Scientist: The target is a UspA domain-containing protein from Nostocales: MFNKILVAVNNTEVGKQVFEKAVSLAVATNAELLLLHVISPFDDDYLGASALDTQNAYGTTQVHSVEHYMGQWNNLKQEGIDFLTLLTNQAIAKGVTADFTQELGEPSRLICEIARSWNADLIILGRRGLHGLSEFLLGSVSNYVLHHAPCSVLTVQGISTTTPDTPVTLR

The starting design is a 79-residue minibinder: SLEALNRELSKLADKAIDEVREARRAGDKRKTPIYIVKRYARQLVKDLERAGVKSPEEIEEAFLRFQFIFKIKAKAQLN

This is the structural model for those sequences.
């Protein structure tokens, strides 16, 4: 069936749903699971100005020093590691051989590159649903991966209950 | 040194800014600031590797510093 499953995860409701599906499949197939979290400083609207600097107490976008951005980046990086560690331990507790990696860069290319270098035979990732539209439109990451992956791809359609998933992590 | 690195990264960011301006004059809407800065950042990583920088941490720092320097300059000069 599948022996080496790469799952792209983030710390969102959809990302947790993606993780849960990946673990269930890894248990069922007795596969190895590699959790991938990709972080990027520049995937969002304000020239990549993501949640790192847009949500201060006053709701304004400010120009900050390079050192300020580097400090906020280190915090984001550590939060991602803590998140990956928690999920990996949950998979291991269910009897899955699991590990994680956190990568800096462009998610769509990195997912394909890591799948190739780790020799994954399945990639699992989420896709963003459009409001009221059950269309063929995919997020740019899942569309790229479907066209360039070196192996089978499983997309998990998540259900968001409140706001559009505007992800730092779905870029 | 850090000062020398920031100076070289600032020069690279100026080149990226110039390319954004050229793309806007040419009406090329596919060459957004994000598209251009990502391409320059990838080339920076390759150039560091070619120059013998082996430490992943050093490469990551330069990559991030370049992108943040570009973000600061772009905010000031392209808006």
């Amino acid at each position: 069936m599948f022996n080496k499953i790469l799952v792209a995860v983030n710390n969102t409701e959809v990302g947790k749903q993606v993780f849960e599906k990946a673990v269930s499949l890894a248990v069922a197939t007795n596969a190895e699971l590699l959790l991938l979290h990709v972080i990027s400083p520049f995937d969002d609207d304000y020239l990549g100005a993501s949640a790192l600097d847009t949500q201060n107490a006053y709701g304004t976008t400010q120009v900050h020093s390079v050192e300020h951005y580097m400090g906020q980046w280190n915090n984001l990086k550590q939060e991602g590691i803590d998140f990956l560690t928690l999920l990996t331990n949950q998979a291991i507790a269910k009897g899955v051989t699991a590990d994680f990696t956190q990568e800096l860069g462009e998610p769509s290319r990195l997912i394909c590159e890591i799948a190739r270098s780790w020799n994954a035979d399945l990639i699992i990732l989420g896709r963003r649903g459009l409001h009221g539209l059950s269309e063929f439109l995919l997020g740019s990451v899942s569309n790229y991966v479907l066209h360039h992956a070196p192996c089978s791809v499983l997309t998990v359609q998540g259900i968001s209950t409140t706001t559009p998933d505007t992800p730092v992590t779905l870029r | 040194s850090l000062e020398a690195l920031n100076r070289e990264l600032s020069k690279l960011a100026d080149k990226a800014i110039d390319e954004v301006r050229e793309a806007r004059r040419a009406g090329d809407k596919r060459k957004t600031p994000i598209y251009i800065v990502k391409r320059y950042a990838r080339q920076l990583v390759k150039d560091l590797e070619r120059a013998g920088v082996k430490s992943p941490e050093e490469i990551e720092e330069a990559f991030l510093r370049f992108q943040f320097i570009f973000k600061i300059k772009a905010k000031a000069q392209l808006n």

What is the site like?

Colleague: Target helices supply Tyr46, Leu47, Val66, Tyr69, Met70 and Trp73, a loop adds Pro41 and Phe42, and a strand adds Leu104. The site's charged residues include Asp53, Glu67, Lys77 and Glu106. All structures and binding outcomes here are computed, not measured.

Scientist: The starting design has no reliable placement, so its contacts are unknown. With Glu60 to Asp, Leu64 to Met, Gln67 to Val and Phe68 to Met in its third helix, does it hold on as well?

Colleague: Yes, and even better, by prediction, making this variant the current lead. Asp60 meets target Leu104, Met64 lies against target Met70, Trp73 and Leu104, Val67 covers target Pro41 and Phe42, and Met68 touches target Tyr69. A nonpolar residue at 67 plausibly suits its neighbours, but no substitution is isolated.

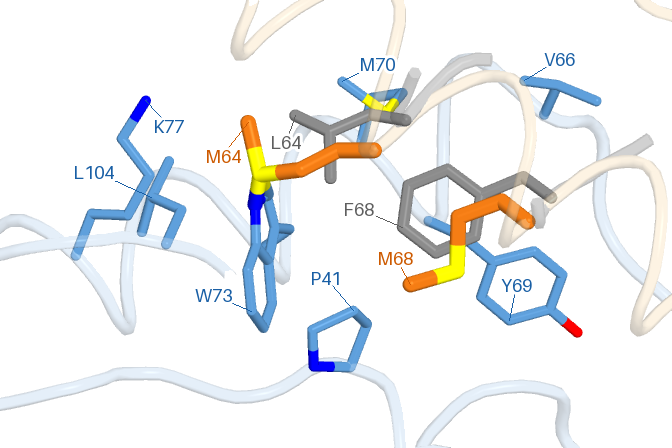
Leu64 to Met and Phe68 to Met near target Tyr69, Met70 and Trp73, with old side chains gray, new ones orange and target residues blue. Here and below, any dashes link polar atoms that lie close in one sampled model; a bond that most other predictions lack is treated as absent in the text.

Scientist: From those contacts, how do Val67 to Ile and Met68 to Phe look for binding?

Colleague: Promising: predicted binding improves, and both carry forward. Ile67 rests on target Phe42, while Phe68 reaches target Leu47, Tyr69, Met70 and Trp73. A broad ring probably fills this hydrophobic patch better than flexible methionine.

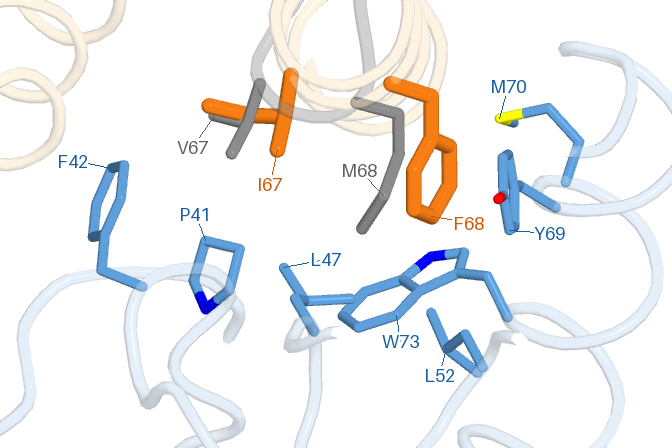
Met68 to Phe and Val67 to Ile, with target Phe42, Leu47, Tyr69 and Trp73.

Scientist: Binder Lys38 pairs with target Glu106. It and Ile67 touch target Phe42, which Ala41 grazes, and Ile72 meets target Val63, Ser65, Val66 and Tyr69. Do Lys38 to Leu, Ala41 to Val, Ile67 to Ala and Ile72 to Leu tighten the grip?

Colleague: Seemingly not; the predicted grip loosens greatly, leaving no dependable placement. Losing a salt bridge and hydrophobic bulk at 67 could both matter.

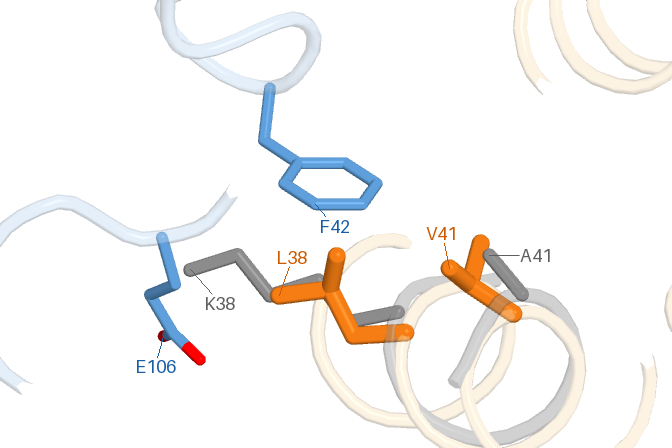
Lys38 to Leu and Ala41 to Val, laid onto the earlier pose beside target Phe42 and Glu106.

Scientist: Take Ile67 to Val alone, beside target Phe42. Better binder, worse or equivalent?

Colleague: About equivalent in the prediction, so isoleucine stays. Valine still reaches target Phe42. The extra carbon seems dispensable, which points to Phe68 as the source of the earlier paired gain.

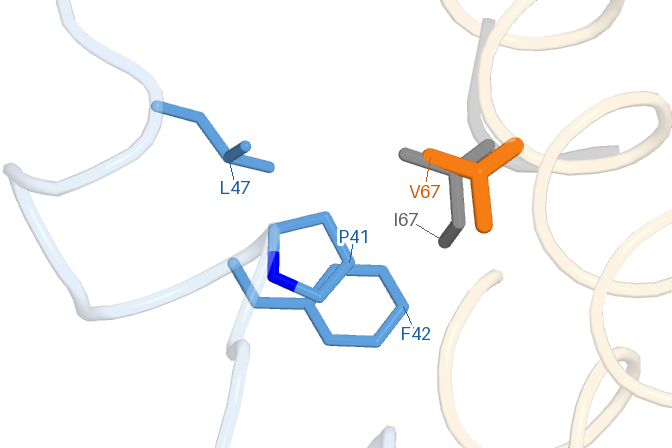
Ile67 to Val, with target Pro41, Phe42 and Leu47.

Scientist: Binder Lys38 contacts target Phe42 and Glu106, Arg65 pairs with target Glu67 and touches Met70, and Ile69 meets target Val66. Does combining Lys38 to Tyr, Arg65 to Trp and Ile69 to Gln help, hurt or do neither?

Colleague: It hurts predicted binding badly, and the binder's position becomes uncertain. Removing two positive charges that face acidic partners is a plausible cause, as is making position 69 polar.

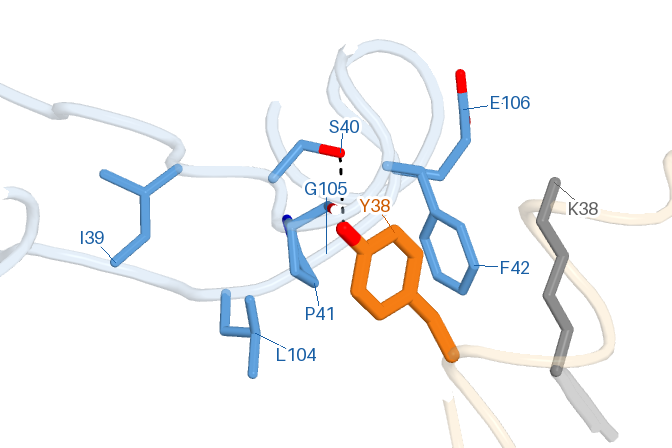
Lys38 to Tyr, with target Phe42, Leu104 and Glu106.

Scientist: Binder Lys38 and Arg65 have those salt bridges, Glu61 brushes target Met70, and Ile67 meets target Phe42. With Lys38 to Arg, Glu61 to Asn, Arg65 to Glu and Ile67 to Phe, does it hold on as well?

Colleague: No, it is predicted to hold on far less well, with no trustworthy arrangement. Glu65 may be repelled by target Glu67, though the other substitutions could contribute.

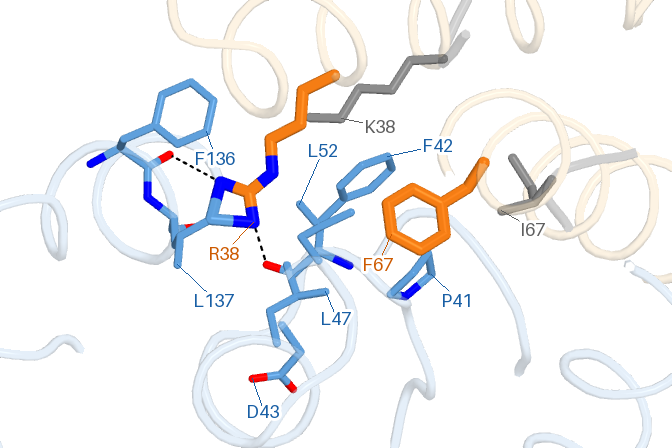
Ile67 to Phe and Lys38 to Arg, with target Pro41, Phe42 and Leu47.

Scientist: Binder Met64 sits among target Pro41, Leu47, Met70, Trp73 and Leu104. How does Met64 to Leu look?

Colleague: Unremarkable, with predicted binding essentially unchanged, so the current lead stands. Leucine keeps all those partners except Leu47. Binder Ile67 gains target Pro41, while binder Ile72 loses target Val63. Either side chain apparently fills the space adequately.

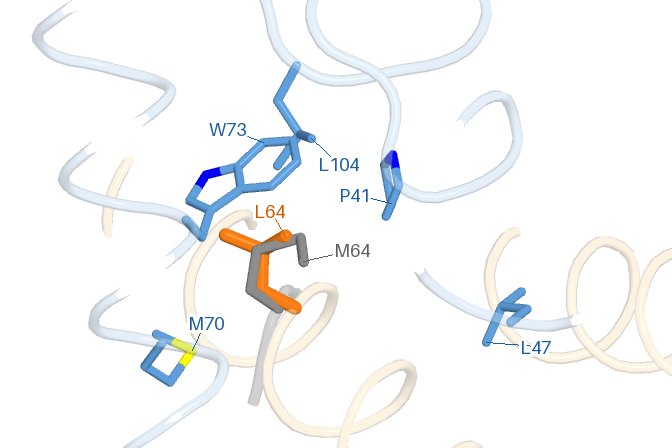
Met64 to Leu, with target Pro41, Leu47, Met70, Trp73 and Leu104.

Scientist: Consider Met64 to Ile in that same patch, plus Arg65 to Lys beside target Glu67 and Met70. Does this variant hold on more tightly?

Colleague: Seemingly not; its modelled grip loosens sharply. Ile64 misses target Leu47 and Leu104, and Lys65 lies against target Val66 without the salt bridge. Positive charge alone may be insufficient at 65, or isoleucine's branching near the backbone may fit poorly at 64.

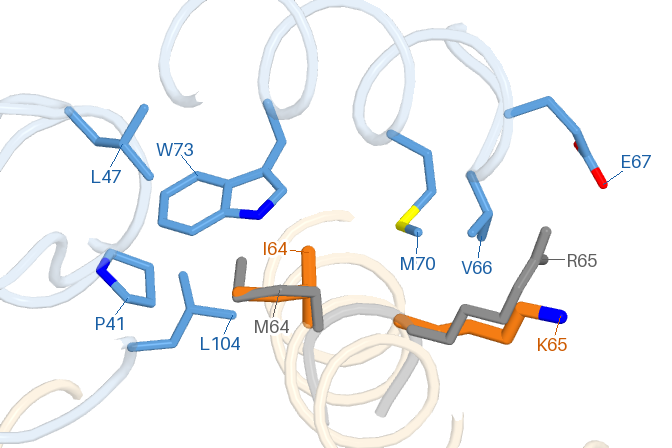
Met64 to Ile and Arg65 to Lys, with target Val66, Glu67, Met70 and Trp73.

Scientist: Binder Asp60, Phe63 and Met64 all touch target Leu104, and Phe63 also meets target Pro41 and Phe42. Do Asp60 to Glu, Phe63 to Tyr and Met64 to Leu give a better, worse or equivalent binder?

Colleague: A better predicted binder, which becomes the current lead. Glu60 forms a salt bridge with target Lys77, Tyr63 touches target Pro41 and Leu104, and Leu64 meets target Pro41, Met70 and Trp73. Binder Ile67 and Phe68 also gain target Pro41, and binder Lys71 hydrogen-bonds to its backbone. Leucine alone is neutral, so glutamate's longer reach or the tyrosine may be responsible.

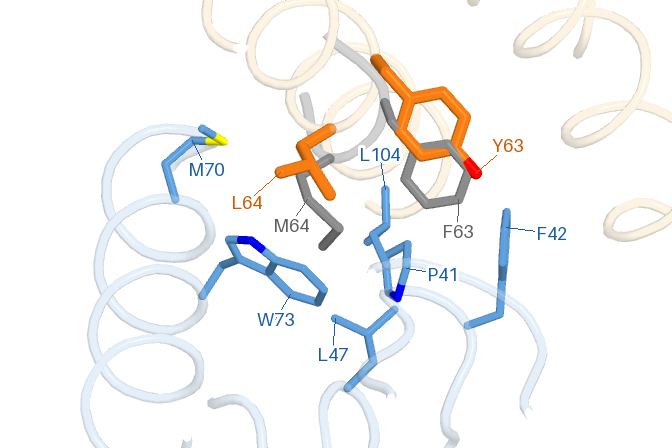
Met64 to Leu and Phe63 to Tyr, with target Pro41, Phe42, Trp73 and Leu104.

Scientist: Binder Ile72 now lies against target Ser65, Val66 and Tyr69. Does Ile72 to Phe help, hurt or make no difference?

Colleague: It hurts predicted binding. The binder shifts, and Phe72 meets target Gln62 and Ser65, leaving Val66 and Tyr69. The ring is probably too bulky for isoleucine's hydrophobic niche.

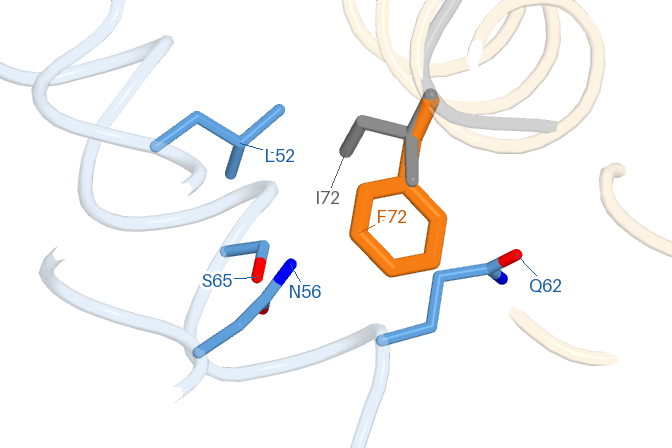
Ile72 to Phe near target Gln62 and Ser65, with the old binder laid onto the new pose.

Scientist: Binder Arg21, in the first helix, and Lys54, in a loop, make no lasting target contact. With Arg21 to Lys and Lys54 to Leu, does it hold on as well?

Colleague: Yes, about as well, by prediction, and neither is kept. The new residues don't engage the target either, which likely explains the indifference.

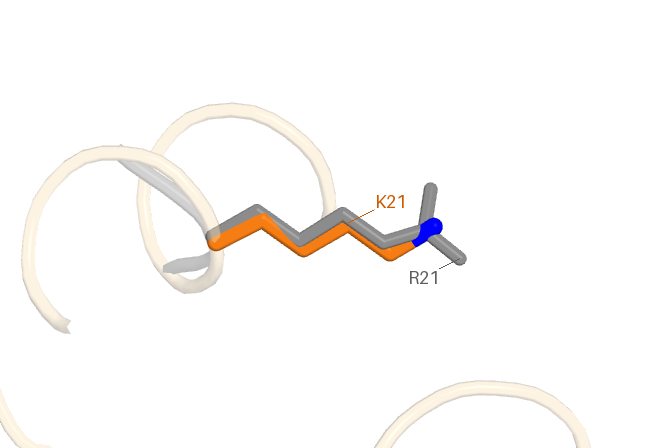
Arg21 to Lys, with the old binder laid onto the new pose and no target residue near enough to draw.

Scientist: Binder Glu61 grazes target Met70, which Leu64, Arg65 and Phe68 also contact. Arg65 pairs with target Glu67, and Phe68 touches target Pro41, Tyr69 and Trp73. How do Glu61 to Asp, Leu64 to Met, Arg65 to Glu and Phe68 to Leu look?

Colleague: Poor; predicted binding deteriorates severely, and no convincing placement emerges. Methionine is tolerated at 64 in earlier variants, so charge reversal at 65 and the lost ring at 68 are likelier suspects.

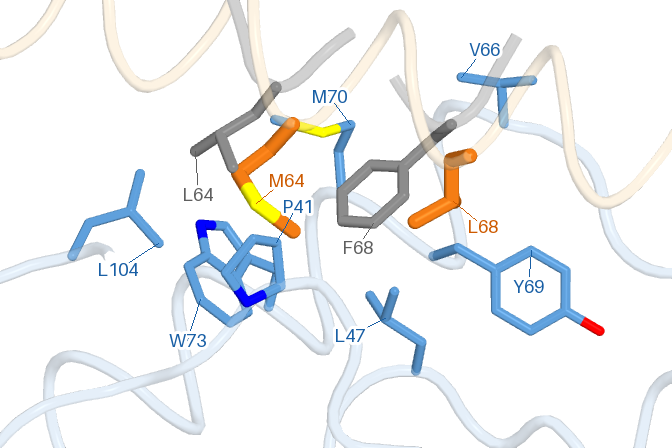
Phe68 to Leu and Leu64 to Met, with target Pro41, Tyr69, Met70 and Trp73.

Scientist: Binder Leu2 just reaches target Glu67, and Glu60 pairs with target Lys77. Do Leu2 to Phe and Glu60 to Gln tighten the hold?

Colleague: Seemingly not; the computed hold is far weaker, and the binder cannot be placed reliably. Glutamine has glutamate's size without its charge, so the lost salt bridge may matter, but the bulkier residue at 2 cannot be excluded.

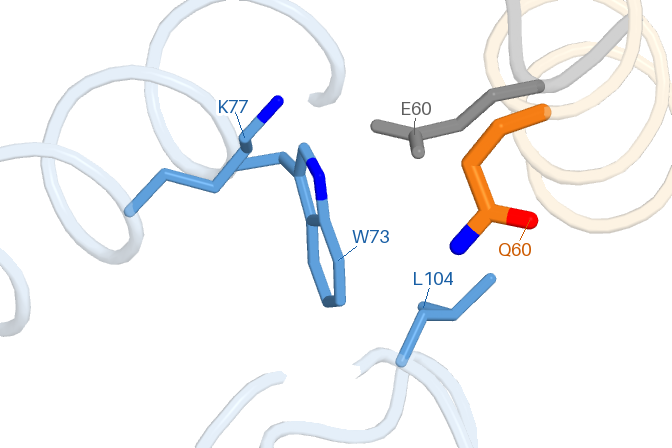
Glu60 to Gln, laid onto the earlier pose beside target Trp73, Lys77 and Leu104.

Scientist: Binder Leu64 and Phe68 share target Pro41, Met70 and Trp73, while Ile69 touches target Val66. Evaluate Leu64 to Val, Phe68 to Val and Ile69 to Glu: better, worse or equivalent?

Colleague: A worse binder, as modelled. Val64 and Glu69 keep their predecessors' partners, but Val68 reaches only target Val66 and Tyr69. Smaller side chains probably underfill the patch, and a charge beside target Val66 may add a cost.

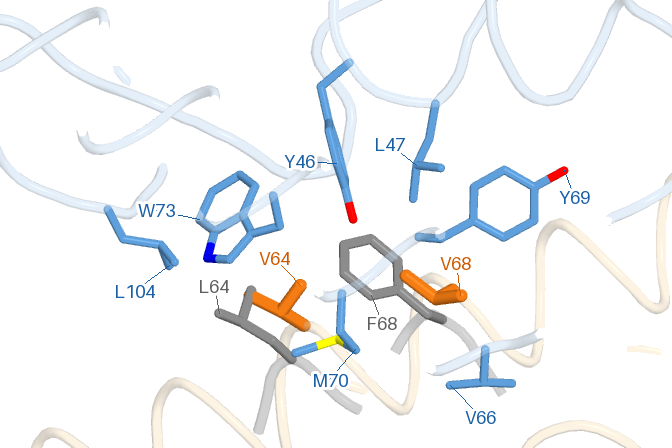
Phe68 to Val and Leu64 to Val, with target Val66, Tyr69, Met70 and Trp73.

Scientist: Binder Asn6 skims target Glu67, Ile34 grazes target Phe42, Lys38 rests on that ring, and Lys71 bonds to target Pro41's backbone. Rate Asn6 to Ile, Ile34 to Thr, Lys38 to Arg and Lys71 to Met: helpful, harmful or neutral?

Colleague: Neutral for predicted binding, so the current lead stays. Ile6 meets target Gln62, Val63 and Val66, and Thr34 and Arg38 touch target Phe42, but Met71 loses the hydrogen bond. Gains and losses may cancel.

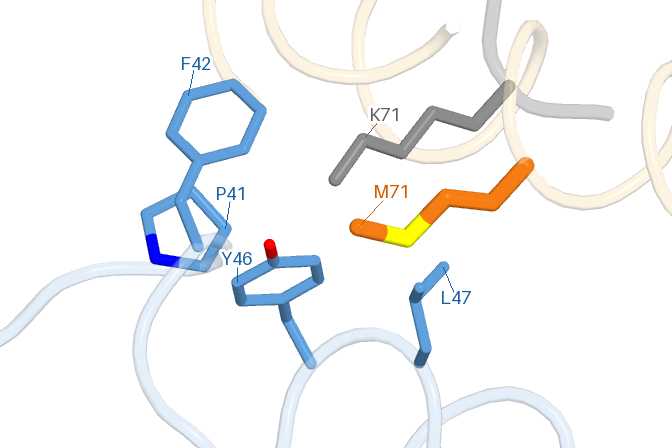
Lys71 to Met, with target Pro41, Phe42, Tyr46 and Leu47.

Scientist: Val37, in the binder's second helix, leans on target Phe42. Does the Val37 to Asn variant hold on as well?

Colleague: Yes, and even better in the prediction, so it becomes the current lead. Asn37 also lies against target Phe42, and the contacts don't explain the gain.

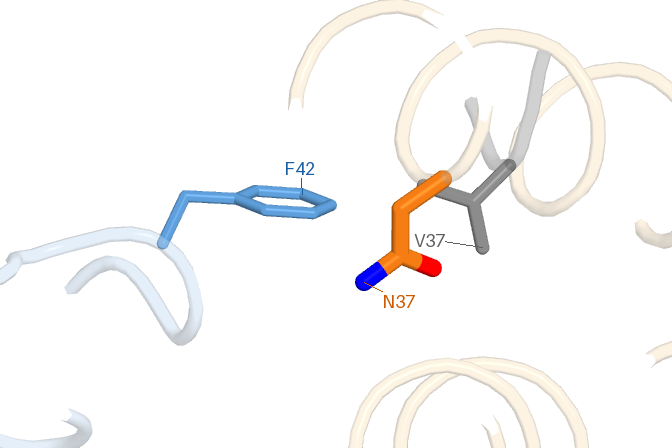
Val37 to Asn, with target Phe42.

Scientist: Binder Asn6 now hydrogen-bonds to target Glu67, Arg65 pairs with that same glutamate, and Lys75 pairs with target Asp53. How do Asn6 to Trp, Arg65 to Gly and Lys75 to Arg look?

Colleague: Poor; predicted binding deteriorates and the binder shifts. Trp6 lands on target Tyr69, Met70 and Trp73, Gly65 has no stable contact, and Arg75 only brushes target Leu52 and Thr54. Binder Glu60 also loses target Lys77. The new packing probably cannot repay the lost salt bridges, and glycine may destabilize the helix.

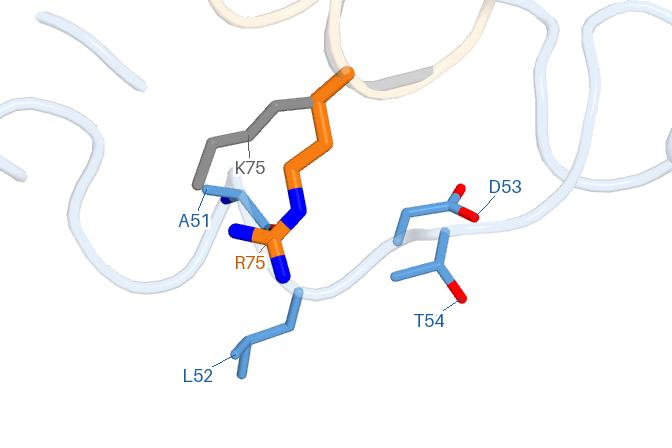
Lys75 to Arg near target Leu52, Asp53 and Thr54, with the old binder laid onto the new pose.

Scientist: Which design is best overall?

Colleague: The one that adds Val37 to Asn: SLEALNRELSKLADKAIDEVREARRAGDKRKTPIYINKRYARQLVKDLERAGVKSPEEIEEAYLRFIFIFKIKAKAQLN

It is predicted to bind far better than the start, with a confidently modelled interface. Its net substitutions are Val37 to Asn, Phe63 to Tyr and Gln67 to Ile.

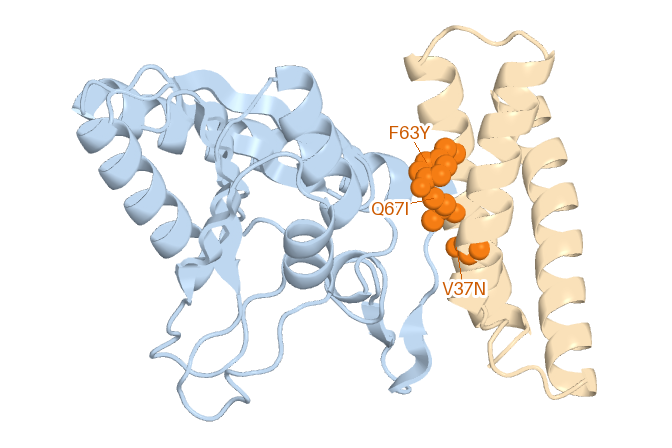
The final complex, with the target pale blue, the binder pale orange and side chains that differ from the start as orange spheres.

Scientist: So what does this target want from a binder?

Colleague: The predictions favor a hydrophobic face on the binder's third helix. That means phenylalanine at 68 against target Tyr69, Met70 and Trp73, leucine or methionine at 64 alongside it, and isoleucine or valine at 67 over target Pro41 and Phe42. Binder Tyr63 covers target Leu104, and isoleucines at 69 and 72 meet target Val66. From the second helix, Asn37 and Lys38 touch target Phe42, with asparagine preferred to valine at 37.

Around that face, they favor complementary charges: binder Glu60, Arg65 and Lys75 opposite target Lys77, Glu67 and Asp53, respectively. They disfavor phenylalanine at 72. Replacing Arg65, neutralizing 60, shrinking 68, or putting isoleucine or valine at 64 also looks unfavorable, though that evidence comes from combined substitutions.